# Side-chain substitutions in a minibinder against an archaeal ArsR family regulator

A methionine on a β-strand of the target, an ArsR family transcriptional regulator from Archaea, was the most distinctive residue of the site, offering a binder both a backbone to pair with and a flexible nonpolar side chain to rest against.

Target sequence: MHALETSKLLTEEYSAKILLALMGRPKSALELSDKLDIPIAACYRKINLLESAGLICCEERKLTRAGKRVNMYKARVKSASIAMERNGIRARIEMIDGTFIDSDYCIDMDIFAES

Starting minibinder, 73 residues: NKDTVAPNGLRLVRIRPRRDENGGWVVDVNVVYAPGLSPRDFRMARRFAEAIVEAVRESVEDDVPVIVRTRIQ

All structures and binding effects below were computed, not measured, and may be mistaken.

In the starting model, the binder's first strand paired with that target strand, with backbone hydrogen bonds from binder R11, V13 and I15 to target M84, I82 and A80, respectively. At the end of the binder's helix, E58 formed a salt bridge with target K17, and E61 in the following loop paired with target R25 and K27.

Each mutant was compared with the parent sequence, meaning the best design at that point. Substitutions were carried forward only when they were expected to enhance affinity.

## 1. I15H

I15H, in the binder's first strand, was expected to reduce affinity. The isoleucine had rested against target L20 while its backbone bonded to target A80. The mutant could not be placed reliably on the target, so its contacts were unknown. A polar imidazole ring was plausibly a poor partner for the leucine.

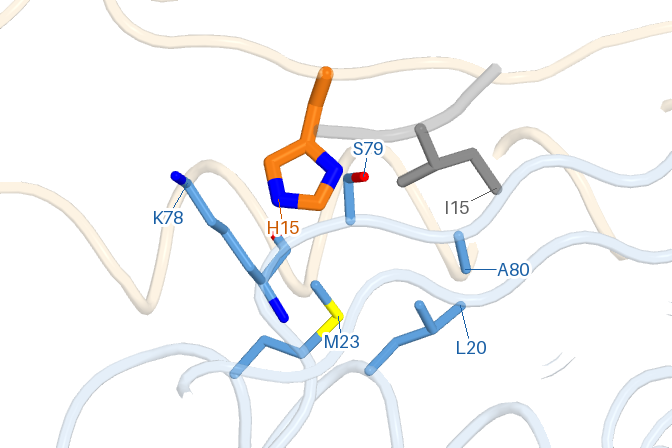
Binder I15H with target L20, M23, K78, S79 and A80; close-ups show the old side chain in gray, the new one in orange and target residues in blue. Only one of the repeated predictions is pictured each time, with dashes for its possible hydrogen bonds; only those that persist from model to model count as bonds in the text.

## 2. I15Y

Tyrosine at the same position, I15Y, was also expected to reduce affinity. Again no dependable binding arrangement emerged. Taken with histidine, this suggested that the surface at target L20 suited a branched aliphatic side chain better than a flat ring bearing polar atoms.

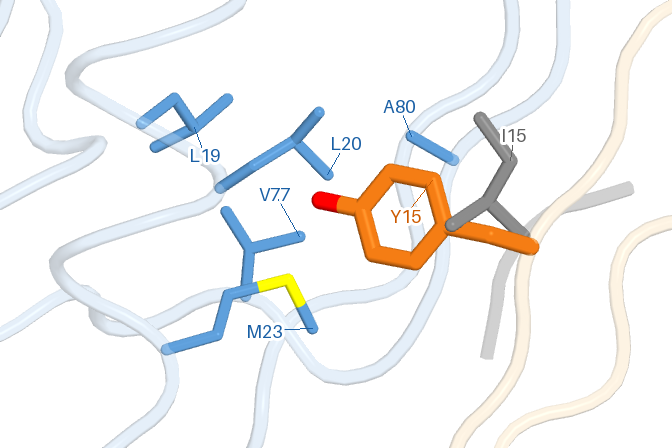
Binder I15Y with target L19, L20, M23, V77 and A80.

## 3. A6F

The loop substitution A6F was expected to leave affinity about the same. Alanine already touched target M84 and I89, and phenylalanine extended that contact to target I82. Covering more nonpolar surface from this loop brought no evident benefit, and alanine stayed.

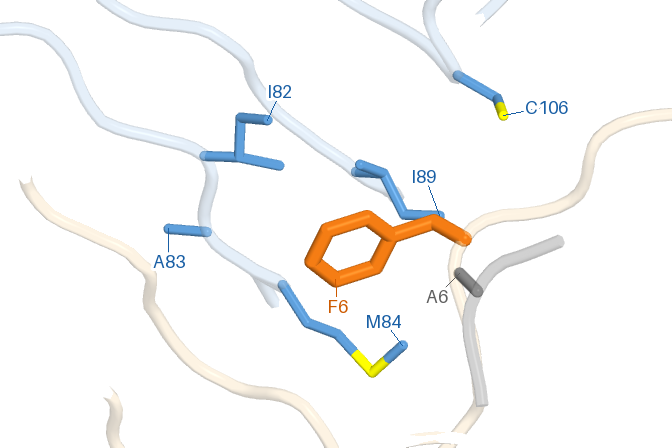
Binder A6F beside target I82, A83, M84, I89 and C106.

## 4. R11V/R16K

The first-strand pair R11V/R16K was expected to enhance affinity greatly, and this mutant became the parent sequence. V11 kept the backbone hydrogen bond to target M84 and added packing against that residue, while K16 lay against target S79 as arginine had. The binder also shifted: its N8 and L10 made backbone hydrogen bonds to target R86 and M84, respectively, its N8 met target E85, and its R14 left target S81.

Valine favors β-structure and suits a methionine neighbor, so it may have encouraged the longer strand pairing. Neither substitution was tested alone, however, and the gain belonged to the pair.

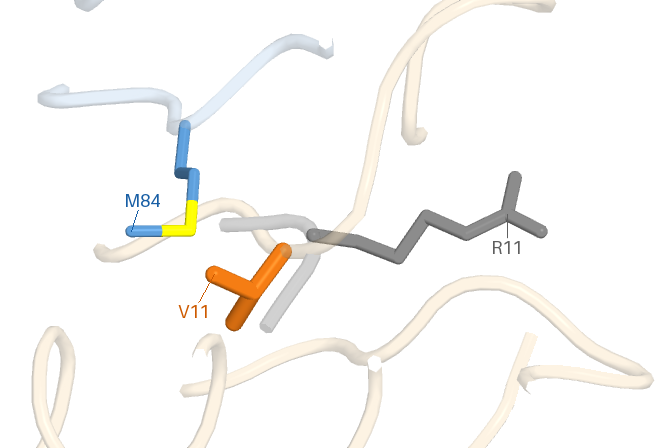
Binder R11V next to target M84.

## 5. D41N/E58L

No appreciable change in affinity was expected from D41N/E58L. These helix residues had formed salt bridges, D41 with target R86 and E58 with target K17. The neutral replacements lost both, with N41 only grazing target R86 and L58 target K35, and binder M44 parted from target F112. The bridges may have contributed little, as is common for ion pairs exposed to water.

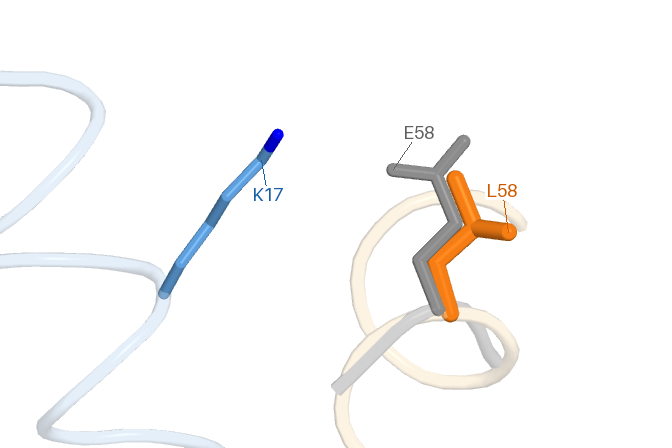
Binder E58L with target K17.

## 6. M44K

The helix mutant M44K was expected to match the parent sequence in affinity. Methionine had contacted target M84, F112 and A113, whereas lysine kept only M84, and binder R47 lost its hydrogen bond to the backbone of target A113. Lysine's hydrocarbon stem may have partly stood in for methionine.

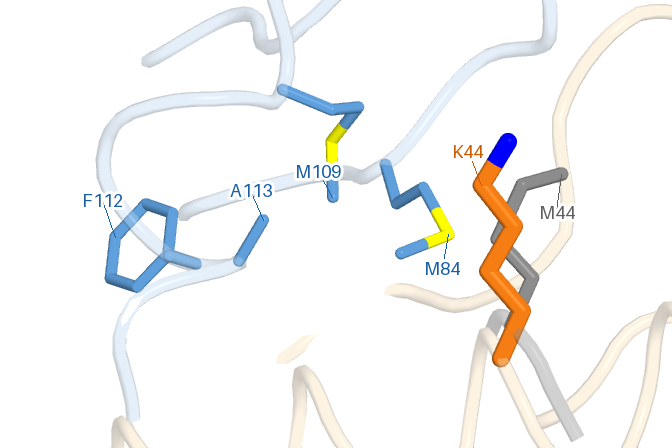
Binder M44K among target M84, M109, F112 and A113.

## 7. G9H/F48L

Predicted affinity held level with G9H/F48L. In the loop, glycine had scarcely reached the target, while H9 lay against target A83 and E85 and hydrogen-bonded to the latter. In the helix, L48 retained target M84, I89 and F112 but gave up I82 and A83. Binder N8 traded its backbone bond with target R86 for a hydrogen bond to target E85. Gains and losses may have cancelled, or each may have been small.

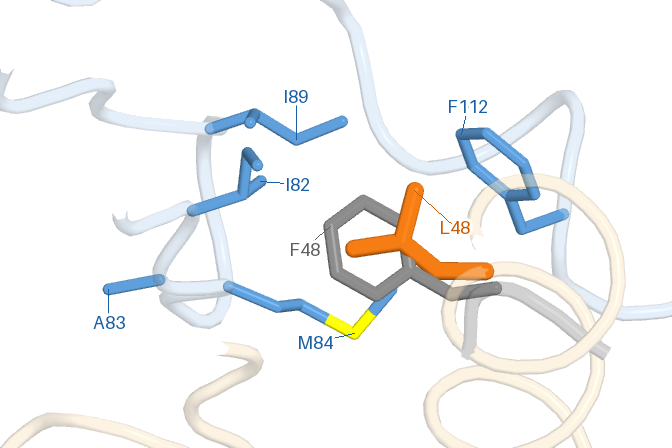
Binder F48L with target I82, A83, M84, I89 and F112.

## 8. R14K/D41S

R14K/D41S was expected to have little effect on affinity. Binder R14 had hydrogen-bonded to target S79, and binder D41 had paired with target R86; both replacements made only marginal contact. As with D41N, removing the charge at position 41 appeared tolerable.

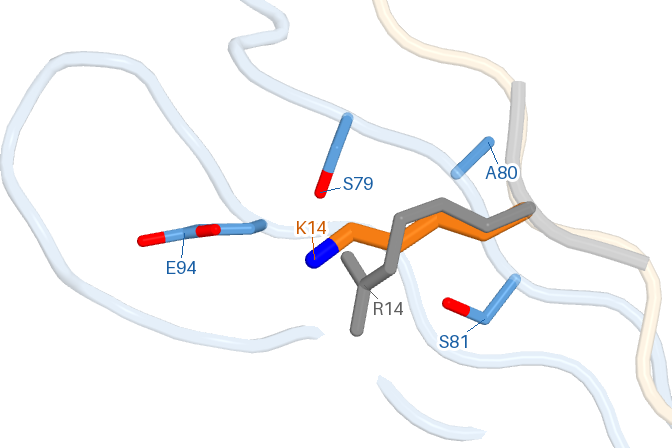
Binder R14K near target S79, A80, S81 and E94.

## 9. E58D

Shortening a helix side chain through E58D left the expected affinity essentially unchanged. Aspartate kept the negative charge but no longer bridged to target K17, and it only brushed target K35 and L36. This single substitution strengthened the inference that the bridge was dispensable.

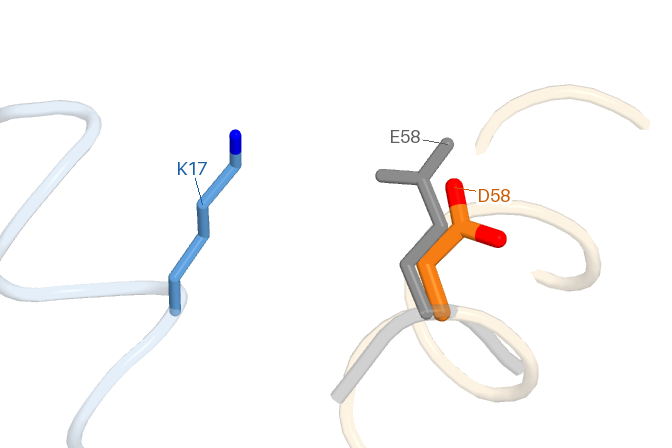
Binder E58D with target K17.

## 10. L12I

For L12I, in the first strand, affinity was expected to stay much as it was. Isoleucine preserved leucine's contact with target A83 and also reached target S81. These small residues probably offered little extra surface for either isomer to bury.

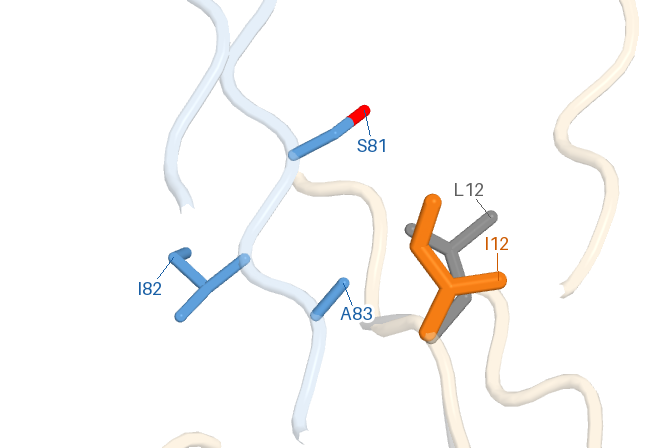
Binder L12I alongside target S81, I82 and A83.

## 11. F48Q

F48Q was expected neither to enhance nor to reduce affinity. Phenylalanine had spanned target I82, A83, M84, I89 and F112, while glutamine touched only target M84 and M109. Binder I15, M44 and R47 also lost contacts with target L20, F112 and A113, respectively.

Such losses would ordinarily be costly, and the contacts did not fully explain the result. New packing of binder I52 against target M109 and F112, and of binder R14 against target S79, may have compensated.

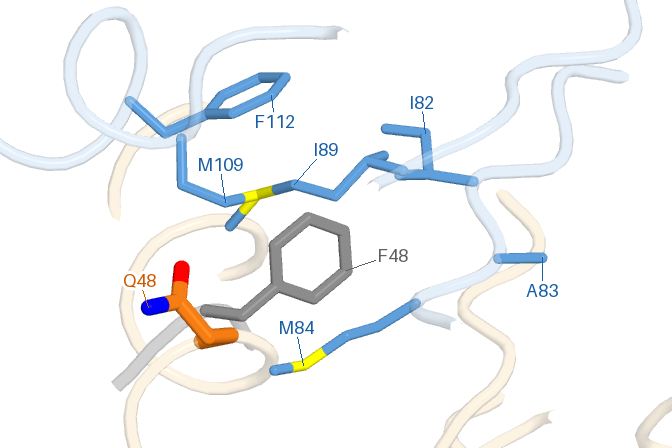
Binder F48Q among target I82, A83, M84, I89, M109 and F112.

## 12. R14K/R40N

The double mutant R14K/R40N had about the same predicted affinity as the parent sequence. K14 again lacked the hydrogen bond to target S79. Helix residue R40 had hardly met target A113, and N40 made no lasting contact. Binder R47 lost its bond to target A113, and binder F48 moved off target F112. Neither replaced arginine seemed essential.

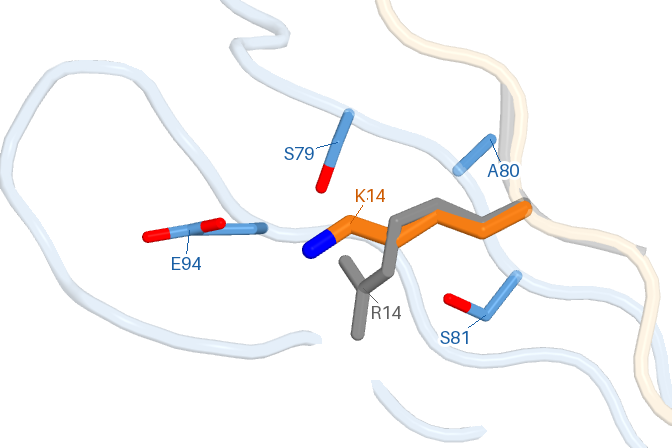
Binder R14K with target S79, A80, S81 and E94.

## 13. L10V

L10V was expected to be neutral for affinity. Like leucine, valine paired its backbone with target M84 and sat against target M84 and R86, so the smaller side chain apparently sufficed in this strand. Elsewhere, binder R14 gained packing against target S79, while binder R47 and V56 lost contacts with target A113 and L20, respectively.

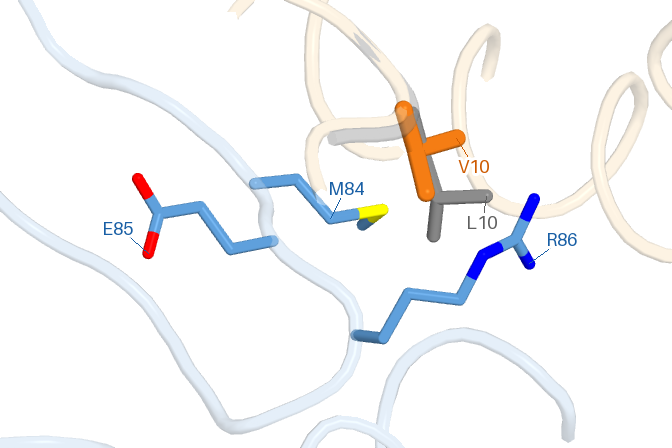
Binder L10V beside target M84, E85 and R86.

## 14. R43H

Little difference in affinity was expected for the helix substitution R43H. Histidine remained against target E114, replacing arginine's salt bridge with a hydrogen bond, and binder M44 withdrew from target M84. Either polar interaction seemed acceptable near the target's C terminus.

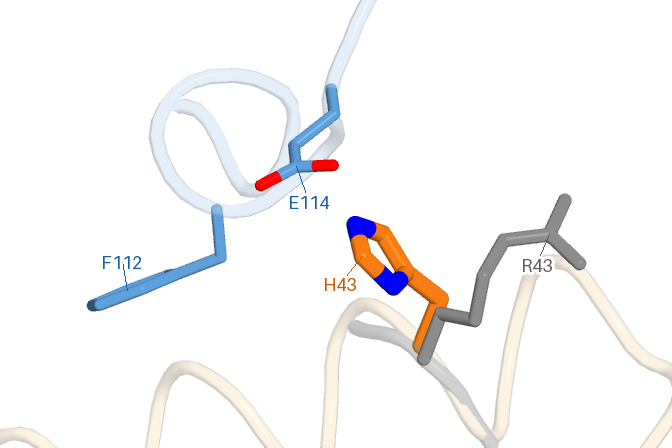
Binder R43H with target F112 and E114.

## 15. V13I/F48V

V13I/F48V was expected to leave affinity roughly unaltered. I13 maintained the backbone bond to target I82, but V48 kept only target M84 from phenylalanine's broad footprint. Binder N8, I15 and M44 lost contacts with target R86, L20 and F112, respectively. Possibly offsetting this, binder D63 formed a salt bridge with target R25, and binder V64 and R14 settled against target G24 and S79.

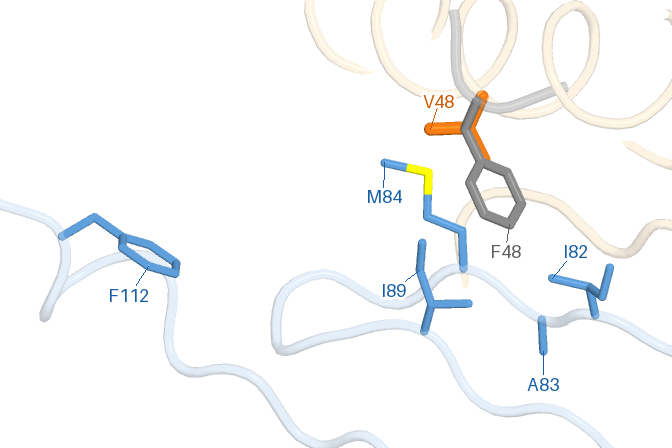
Binder F48V with target I82, A83, M84, I89 and F112.

## 16. A55L

A55L, in the helix, was expected to enhance affinity, and it joined R11V/R16K in the parent sequence. Alanine had only just reached target L20, whereas leucine packed against both K17 and L20 on the target helix. Binder S59 exchanged contact with target A21 for target K17. The larger aliphatic side chain probably filled spare room between the helices, covering the target leucine and the hydrocarbon portion of the lysine.

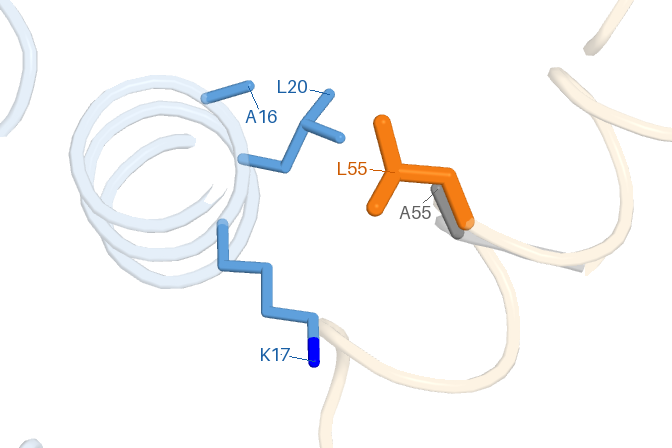
Binder A55L beside target A16, K17 and L20.

## 17. R40H/S59D

R40H/S59D was expected to reduce affinity and was not retained. H40, like arginine, stayed at the fringe near target A113. Serine had lain against target K17 and L20; D59 left L20, touched target L36, formed a salt bridge with K17 and bonded through its backbone to target K35.

The following binder loop rearranged its contacts: V60 lost its bond to target K35, E61 lost its bridge to target R25 and its packing against target K27, and D63 took over R25. A carboxylate beside the nonpolar helix contact may have cost more than its salt bridge returned, although a role for R40H could not be excluded.

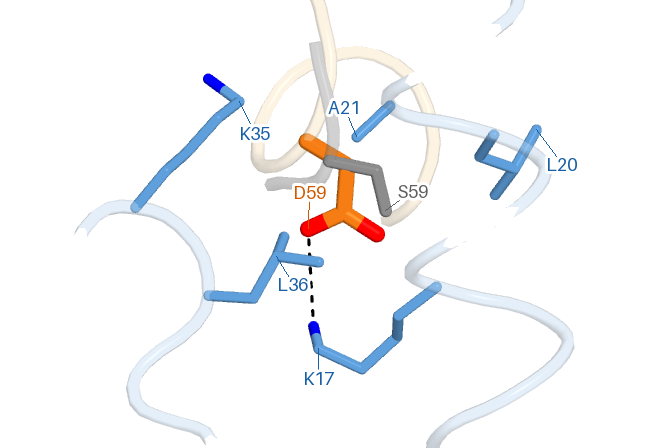
Binder S59D among target K17, L20, A21, K35 and L36.

## 18. M44R

With M44R, the expected affinity was comparable to that of the parent sequence. Arginine behaved as lysine had, keeping target M84 while releasing target F112 and A113. Both mutants suggested that a long charged side chain could replace methionine here.

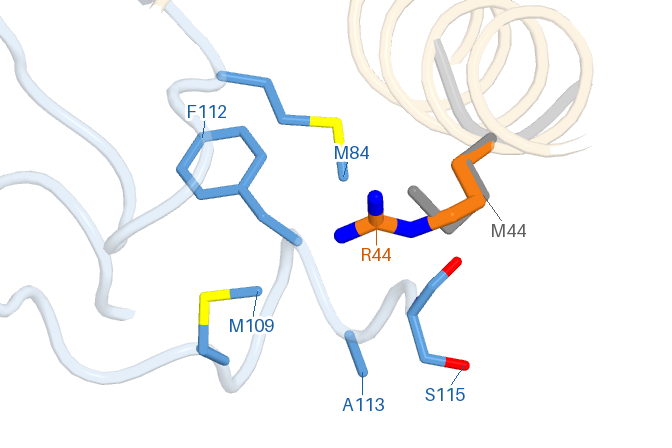
Binder M44R with target M84, M109, F112, A113 and S115.

## 19. N8L

The loop substitution N8L was expected to make no clear difference to affinity. Asparagine had made a backbone hydrogen bond with target R86, whereas leucine merely skimmed target E85 and R86. Binder E58 also came close to the similarly charged target E13. Both changes looked unfavorable, so the contacts did not account for the neutral outcome.

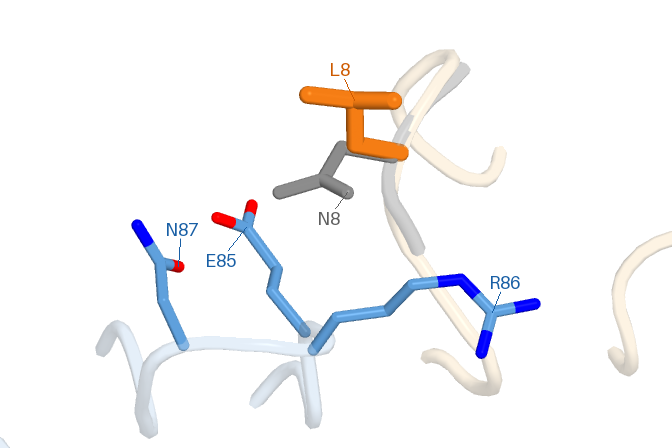
Binder N8L near target E85, R86 and N87.

## Best design and preferences of the target

The best design was mutant 16, carrying R11V/R16K/A55L. Together these substitutions were expected to enhance affinity greatly over the starting design, and the interface was modelled with confidence.

Final sequence: NKDTVAPNGLVLVRIKPRRDENGGWVVDVNVVYAPGLSPRDFRMARRFAEAIVELVRESVEDDVPVIVRTRIQ

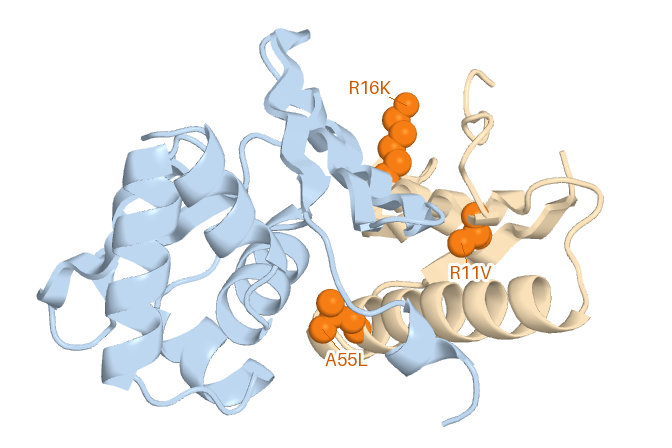
The whole final complex, with the target in pale blue, the binder in pale orange and the side chains that differ from the start as orange spheres.

The predictions favored a binder strand paired along target A80 to M84, with backbone bonds from binder positions 10, 11, 13 and 15. Within it, they favored valine at 11 against target M84, tested only together with lysine at 16, and isoleucine at 15 against target L20 and M23. On the binder helix, they favored leucine over alanine at 55, facing target K17 and L20.

Binder positions 44 and 48 covered the nonpolar patch around target M84 and F112 but accepted varied side chains: long charged ones at 44, and smaller or polar ones at 48. Salt bridges from binder positions 41, 43 and 58 appeared optional, and added contact from positions 6 and 12 gave no predicted gain.

The changes to avoid, on these predictions, were histidine or tyrosine at binder position 15 and, less certainly because it accompanied R40H, aspartate at 59. Both positions bordered target L20, where aliphatic packing appeared to suit the target better than polar rings or added charge.